# Antibody Fv variants against a TusA-related sulfurtransferase

Target, a TusA-related sulfurtransferase from Bacillota: MNQNIKIARTLDLQGEACPYPPIYTIEELNDMEPGEVLEVIVDHPPSLTNVPEEVVRNGHTVLGEPVRNGAVFHLYFQVAEK

Starting Fv, with heavy chain (HC) and light chain (LC) each numbered sequentially: VH: QVQLVQSGAEVKKPGASVKVSCKASGFTNIYVAIHWVRQAPGQRLEWMGWIIFYFGKTIYDAKFQGRVTITRDTSASTAYMELSSLRSEDTAVYYCARGSFRKGAFDVWGQGTLVTVSS VL: DIVMTQSPDSLAVSLGERATINCKSSQSVFSSRNRKDDLAWYQQKPGQPPKLLIYWASKRESGVPDRFSGSGSGTDFTLTISSLQAEDVAVYYCKQGDRLVTFGGGTKVEIK

Co-folded model of the target and the binder:
Amino acid sequence: MNQNIKIARTLDLQGEACPYPPIYTIEELNDMEPGEVLEVIVDHPPSLTNVPEEVVRNGHTVLGEPVRNGAVFHLYFQVAEK
Amino acid sequence: QVQLVQSGAEVKKPGASVKVSCKASGFTNIYVAIHWVRQAPGQRLEWMGWIIFYFGKTIYDAKFQGRVTITRDTSASTAYMELSSLRSEDTAVYYCARGSFRKGAFDVWGQGTLVTVSS
Amino acid sequence: DIVMTQSPDSLAVSLGERATINCKSSQSVFSSRNRKDDLAWYQQKPGQPPKLLIYWASKRESGVPDRFSGSGSGTDFTLTISSLQAEDVAVYYCKQGDRLVTFGGGTKVEIK
Repeated sequence: MNQNIKIARTLDLQGEACPYPPIYTIEELNDMEPGEVLEVIVDHPPSLTNVPEEVVRNGHTVLGEPVRNGAVFHLYFQVAEK
Repeated sequence: QVQLVQSGAEVKKPGASVKVSCKASGFTNIYVAIHWVRQAPGQRLEWMGWIIFYFGKTIYDAKFQGRVTITRDTSASTAYMELSSLRSEDTAVYYCARGSFRKGAFDVWGQGTLVTVSS
Repeated sequence: DIVMTQSPDSLAVSLGERATINCKSSQSVFSSRNRKDDLAWYQQKPGQPPKLLIYWASKRESGVPDRFSGSGSGTDFTLTISSLQAEDVAVYYCKQGDRLVTFGGGTKVEIK
């Protein structure tokens, strides 16, 4: 039986700009269990690059492409083994 | 686990500067914020400012703006607080602490560094 | 600037009795991003650094005994020690903020 990816947490970062979105994202991922998926909501265009770059630098996985919903984007990250 | 170990006590004369170090050990994540908080004898805790370790971004309390400089050396896992133009009222214990944005709180503290300013 | 006011300045409580410490802010400490009140409580014993007890007004830090609880919202907050122990003799501080930080003046708790 195939299972859909379950979103363990959602982090709403609308209104946040550099340098906070990557910082908040990494702090959240570090408090999650390996294999869990974090959804991150951003509305600041540089975050589409900066957040995934920091996630990868910290050894976590970027899942797919950003999903646009109007003026906001949804990013998906999976926690690596620690 | 994570520990913050500070440099030893200092005795200074008015007008001098002091630089206190705060070495992080057990860190696996360099995105931590290091705050500096002081406490004069018998007085309240007084927040001075903080640095985002990896990015080097600093914010200072207005009371200390112009006299405090917070820096870090990433290769040594060490943050520094320098306070200039010392006065006798700067006599205090100076703490470093790890900030957590997720908790909005300081969950790891250094042991404190006594700085005595006397003529 | 946000001003944090604690009351009382000191209090004496018999062993096993309830201690209640108040903290008031000059303006709301609610964080819209976290959807929680950005208020923490710290315990400081003589000669020691402060120790985190409570964050987000009511969340107990790991390892903190359950006799410690936080409550309140907006501008009015309370730390309660439900059954005072000898090791709870300390000064207690409230704190607001994570980017710009303000501490309360402290409340000294003693055994009556």

Every structure and outcome here is a computed prediction of the interface, and none is a laboratory measurement.

1. Relative to the starting design, mutating HC Phe55 to Asp and HC Ser100 to Asn weakens the predicted interaction. HC Phe55, in CDR-H2, rests against target Ile23, while HC Ser100, in CDR-H3, only grazes target Glu27. Trading a hydrophobic ring for a charge could be costly, but the variant has no reliable placement on the target, and the effects of the two mutations cannot be separated. The starting design remains the running best.

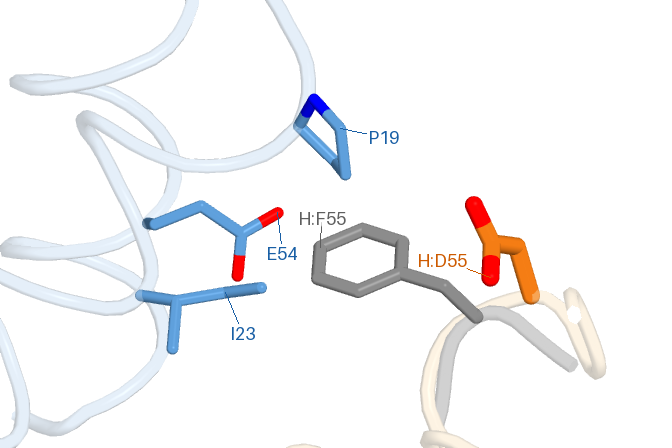
HC Phe55 to Asp, overlaid on the starting pose, with the old side chain in gray, the new one in orange and target Pro19, Ile23 and Glu54 in blue. Only one of the repeated predictions is pictured each time, with dashes for its possible hydrogen bonds; some don't hold up in repeat predictions, and the text doesn't count them.

2. If the binder is given HC Phe101 to Val and LC Arg35 to Ser, it is predicted to bind worse. HC Phe101, in CDR-H3, lies across target Tyr20, Ile23, Tyr24 and Glu27, and LC Arg35, in CDR-L1, forms a salt bridge with target Asp12. Valine may be too short to cover this helical patch, and serine cannot make the salt bridge, though the new contacts are uncertain. Neither mutation is kept.

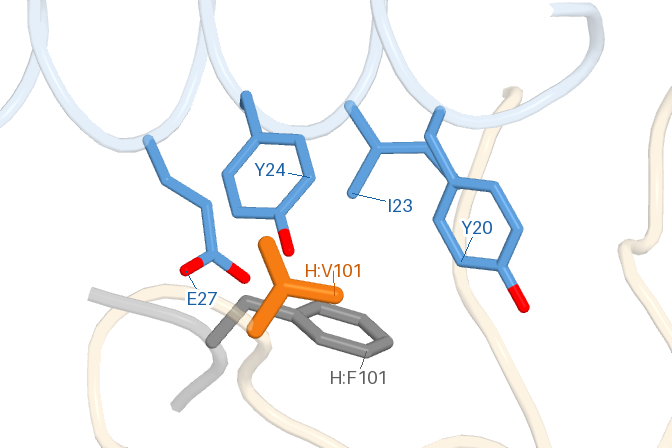
HC Phe101 to Val, with target Tyr20, Ile23, Tyr24 and Glu27.

3. For HC Ser100 to Arg with HC Phe101 to Gly, the predicted binding outlook is negative. Glycine removes the side chain that covers the target helix and may loosen CDR-H3, while arginine adds bulk and positive charge near target Glu27. Any attraction to that glutamate seems not to compensate. No dependable bound structure emerges, and the pair is dropped.

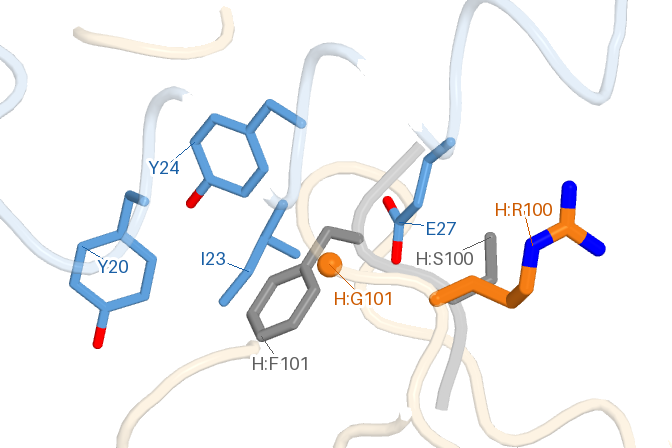
HC Phe101 to Gly and HC Ser100 to Arg, with target Tyr20, Ile23, Tyr24 and Glu27.

4. Compared with the running best, HC Ile52 to Tyr plus HC Phe101 to Met makes the modelled interaction weaker. Both original residues touch target Ile23, from CDR-H2 and CDR-H3 respectively. Tyrosine may crowd this shared site, or flexible methionine may fit it less snugly than the ring does. The variant's position is too uncertain to tell, and it is set aside.

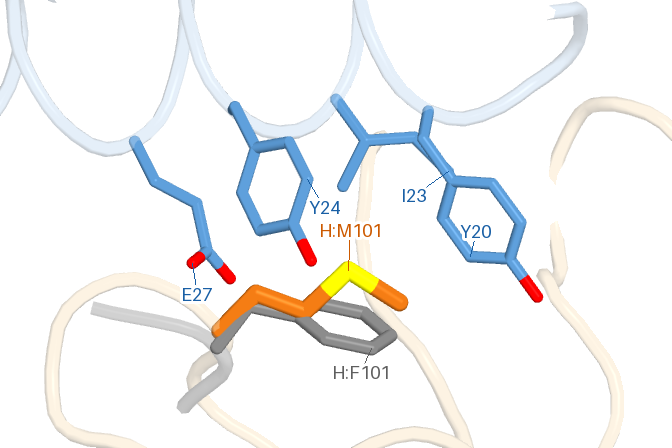
HC Phe101 to Met, with target Tyr20, Ile23, Tyr24 and Glu27.

5. With HC Ser100 to Asn alone, the binder is expected to bind worse, so serine stays. This isolates one mutation from variant 1 and shows that it is unfavorable by itself. The contacts do not explain why: serine only brushes target Glu27, and the asparagine variant cannot be placed with confidence.

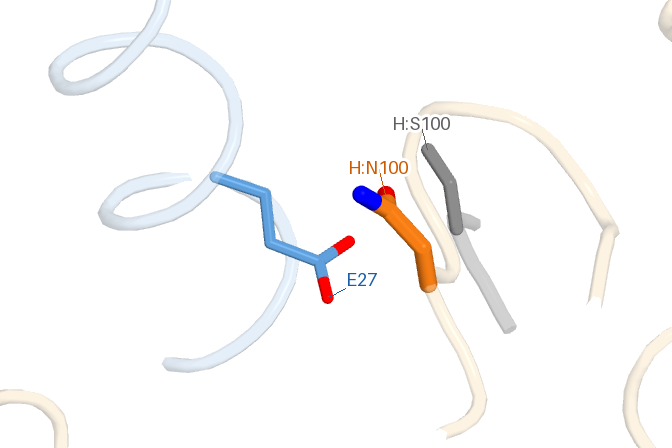
HC Ser100 to Asn, with target Glu27.

6. For HC Ile52 to Leu, HC Tyr54 to Phe and LC Arg33 to Phe together, the computed outlook is negative. The HC mutations are conservative, affecting a contact with target Ile23 and a faint one with target Glu54 and Arg57. LC Arg33, in CDR-L1, lies along target Leu13, Glu16 and Tyr24 and pairs with the charge of Glu16, which phenylalanine cannot do. That loss is a plausible cause, but it is not isolated and the new geometry is unresolved. The running best is unchanged.

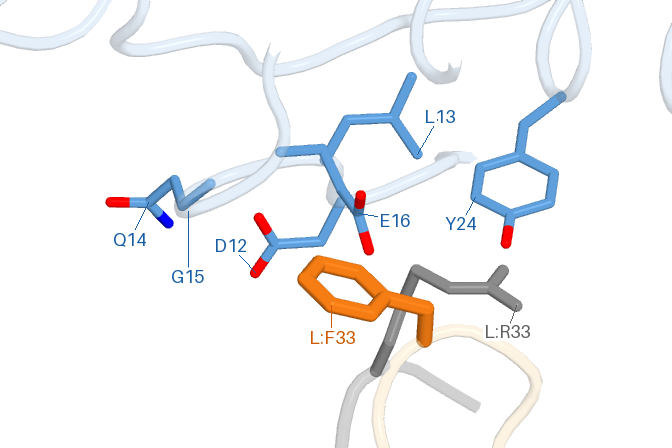
LC Arg33 to Phe, with target residues including Leu13, Glu16 and Tyr24.

7. Relative to the running best, HC Tyr31 to Thr with LC Arg35 to Lys strengthens the predicted interaction. In CDR-H1, threonine keeps tyrosine's contact with target Ile26 and its hydrogen bonds to target Glu54 and Asn58, gives up the bond to Arg57 and gains contact with Ile23. A small side chain bearing both a methyl and a hydroxyl may suit this partly hydrophobic, partly polar surface. Nearby, HC Ile52 reaches target Pro19, and HC Phe55 trades target Ile23 for Pro22. LC Lys35 loses the salt bridge to target Asp12, so threonine is the likelier contributor, although it is not tested alone. Both mutations carry forward.

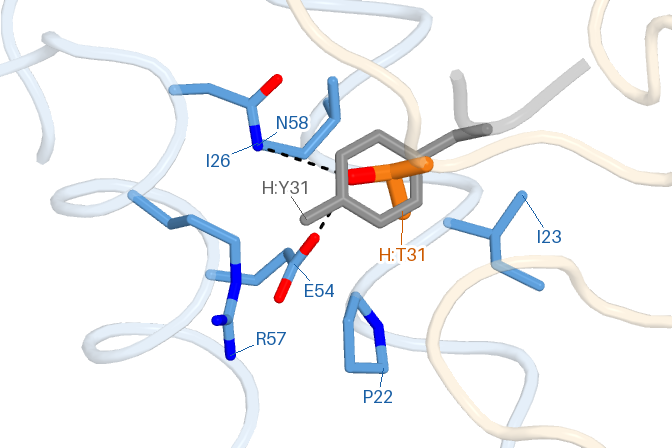
HC Tyr31 to Thr, with target residues including Ile23, Ile26, Glu54, Arg57 and Asn58.

8. If the binder takes HC Ile30 to Asn, HC Thr31 to Tyr and HC Ser100 to Asn, it is predicted to bind far worse. HC Ile30 has only a marginal contact with target Asn58, whereas HC Thr31 is well seated among target Ile23, Ile26 and Glu54. Restoring the large ring may disturb that fit, and HC Asn100 is already unfavorable in variant 5. No trustworthy pose is available to apportion the loss, and all three mutations are discarded.

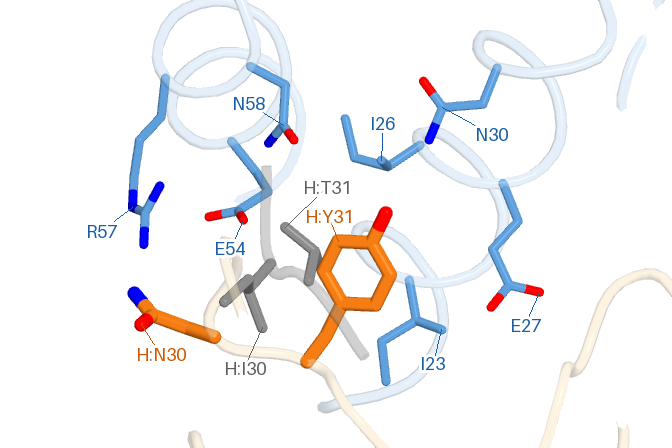
HC Thr31 to Tyr and HC Ile30 to Asn, with target residues including Ile23, Ile26, Glu54 and Asn58.

9. For HC Asn29 to Ser, HC Phe55 to Asp and HC Phe101 to Leu, the predicted binding outlook is positive. HC Ser29, in CDR-H1, turns a glancing contact with target Asn58 into a hydrogen bond. HC Asp55 meets target Pro19 in place of Pro22 and Glu54, and HC Tyr54 now settles against all three, perhaps using room the phenylalanine vacates. HC Leu101 no longer presses against target Glu27, but keeps its backbone hydrogen bond there and still covers target Tyr20, Ile23 and Tyr24, so an aromatic ring appears unnecessary. The gain belongs to the set, and all three join the running best.

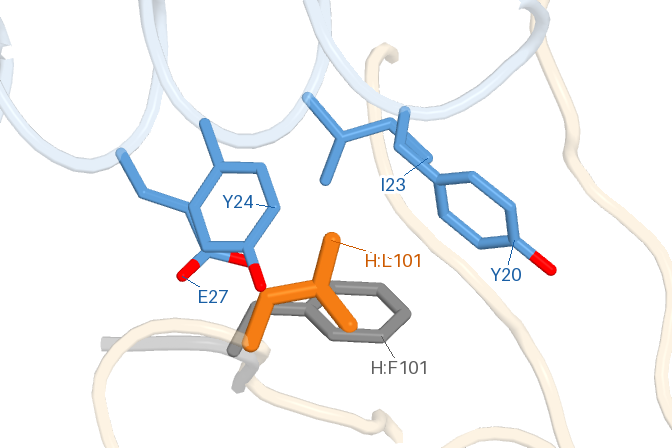
HC Phe101 to Leu, with target Tyr20, Ile23, Tyr24 and Glu27.

10. Against the running best, HC Tyr54 to Arg with HC Leu101 to Lys makes the computed interaction much weaker. HC Tyr54 covers target Pro19, Pro22 and Glu54, and HC Leu101 covers the patch around target Ile23. Putting charges against these largely nonpolar surfaces probably costs more than the nearby glutamates repay, though no reliable binding mode is found. Neither is retained.

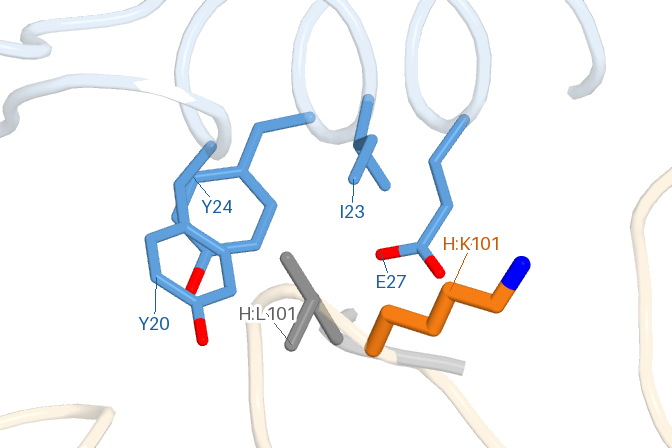
HC Leu101 to Lys, with target Tyr20, Ile23, Tyr24 and Glu27.

11. Given HC Ser29 to Phe and HC Thr31 to Tyr, the binder is expected to bind worse. HC Phe29 loses serine's hydrogen bond to target Asn58 and finds no lasting contact. HC Tyr31 keeps threonine's neighbors and hydrogen-bonds to target Glu54 and Asn58, and HC Tyr54 also bonds to that glutamate. Farther away, however, HC Leu101 loses target Tyr20, and LC Arg33 loses target Leu13 and the Asp12 backbone. Extra bulk in CDR-H1 may unsettle the rest of the interface. The variant is dropped.

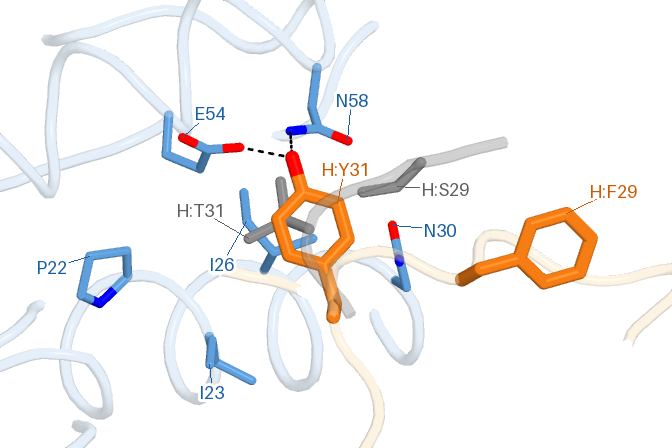
HC Thr31 to Tyr and HC Ser29 to Phe, with target residues including Ile23, Ile26, Glu54 and Asn58.

12. HC Ser100 to Tyr with LC Lys36 to Arg has a positive predicted binding outlook. HC Ser100 by now hydrogen-bonds to target Glu27, and tyrosine instead lies against that residue, possibly burying more surface with its broad ring. LC position 36, in CDR-L1, has no persistent target contact before or after. This points toward the tyrosine without proving it responsible, and both mutations are kept.

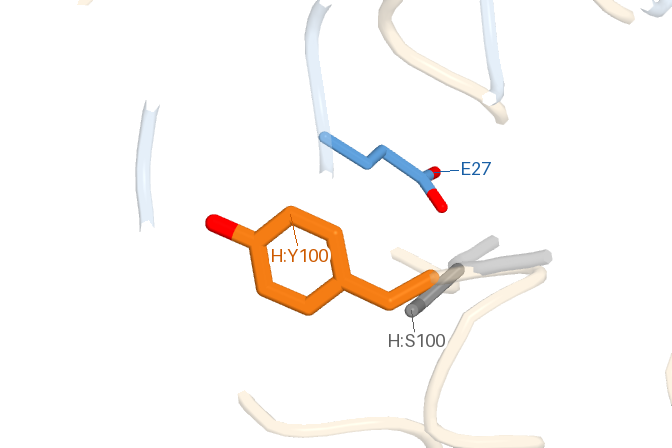
HC Ser100 to Tyr, with target Glu27.

13. Relative to the running best, HC Asp55 to Met, HC Gly99 to Lys and HC Arg102 to Asn make the predicted interaction far weaker. HC Arg102, in CDR-H3, forms salt bridges with target Glu28 and Asp31, whereas the shorter, neutral asparagine only hydrogen-bonds to target Glu27. HC Met55 adds target Cys18 to the Pro19 contact, and HC Lys99 hardly reaches target Glu27, much like glycine. The binder also shifts: HC Tyr54 gains a bond to the target Pro19 backbone but leaves Glu54, HC Ser29 loses its bond to target Asn58, and HC Ile52 leaves target Tyr20. The lost salt bridges are a plausible cause, though not an isolated one. Nothing carries forward.

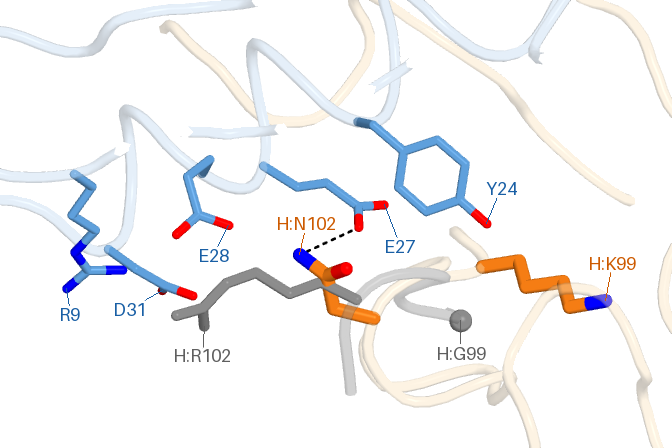
HC Arg102 to Asn and HC Gly99 to Lys, with target residues including Glu27, Glu28 and Asp31.

14. If the binder is given HC Ala33 to Ile, it is predicted to bind better. This CDR-H1 alanine makes no regular contact, while isoleucine just reaches target Ile23 and Glu27, and HC Ile52 loses its contact with target Pro19. These small changes do not account for the gain, though the larger side chain may fill space or brace the neighboring loops. This variant becomes the running best.

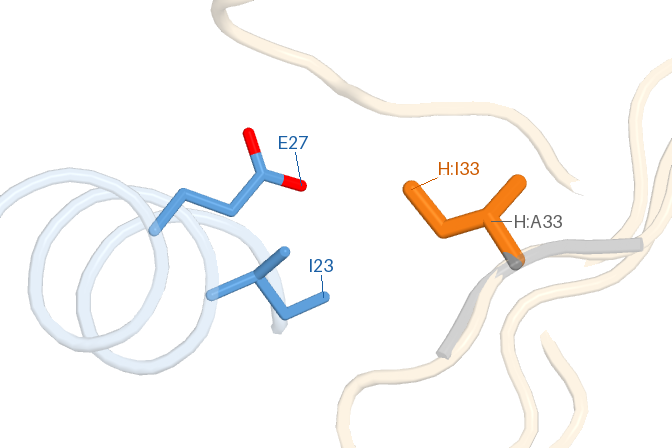
HC Ala33 to Ile, with target Ile23 and Glu27.

15. For HC Lys57 to Arg with LC Arg33 to Tyr, the modelled binding outlook is negative. In CDR-H2, HC Arg57 keeps lysine's contact with target Pro19 but loses Tyr20. LC Tyr33 still touches target Leu13 and Tyr24, yet lacks the salt bridge to target Glu16 and the hydrogen bonds to the backbone of target Asp12 and Gln14. As in variant 6, a ring seems a poor substitute for arginine's charged tip, although other mutations accompany it both times. Neither mutation is kept.

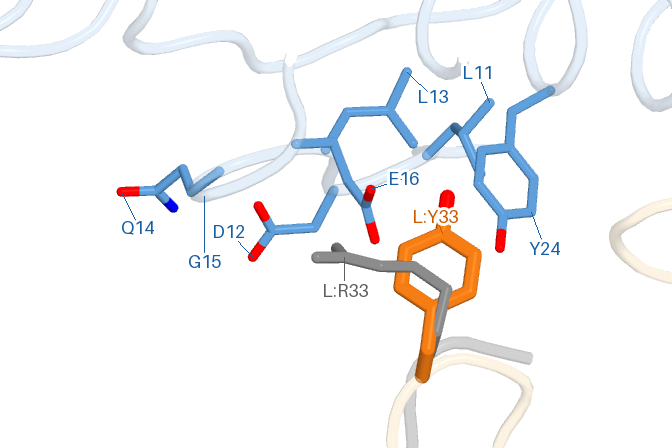
LC Arg33 to Tyr, with target residues including Asp12, Leu13, Gln14, Glu16 and Tyr24.

The best design overall is variant 14: VH: QVQLVQSGAEVKKPGASVKVSCKASGFTSITVIIHWVRQAPGQRLEWMGWIIFYDGKTIYDAKFQGRVTITRDTSASTAYMELSSLRSEDTAVYYCARGYLRKGAFDVWGQGTLVTVSS VL: DIVMTQSPDSLAVSLGERATINCKSSQSVFSSRNKRDDLAWYQQKPGQPPKLLIYWASKRESGVPDRFSGSGSGTDFTLTISSLQAEDVAVYYCKQGDRLVTFGGGTKVEIK

It carries HC Asn29 to Ser, Tyr31 to Thr, Ala33 to Ile, Phe55 to Asp, Ser100 to Tyr and Phe101 to Leu, along with LC Arg35 to Lys and Lys36 to Arg. It is predicted to bind far better than the starting design, and its interface is modelled with confidence.

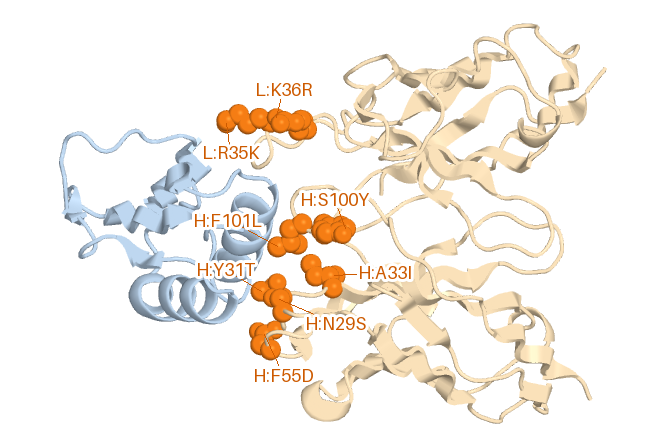
The whole final complex, with the target in pale blue, the binder in pale orange and side chains that differ from the start as orange spheres.

The predictions favor a binder that covers the target's hydrophobic patch and offers arginines to the acidic residues beside it. HC Ile52 and Leu101 supply branched nonpolar side chains for target Tyr20 and Ile23, while HC Tyr54, Asp55 and Lys57 gather around target Pro19. Small hydroxyl-bearing residues at HC 29 and 31 suit the region around target Glu54 and Asn58, and isoleucine at HC 33 and tyrosine at HC 100 are favored near target Glu27. HC Arg102 pairs with target Glu28 and Asp31, and LC Arg33 and Arg99 with target Glu16, while the salt bridge from LC 35 appears dispensable.

The predictions most directly disfavor asparagine at HC 100. On the weaker evidence of combined mutations, they also argue against large rings at HC 29, 31 and 52, positive charge at HC 54 and 101, very small side chains or methionine at HC 101, and replacing HC Arg102 or LC Arg33.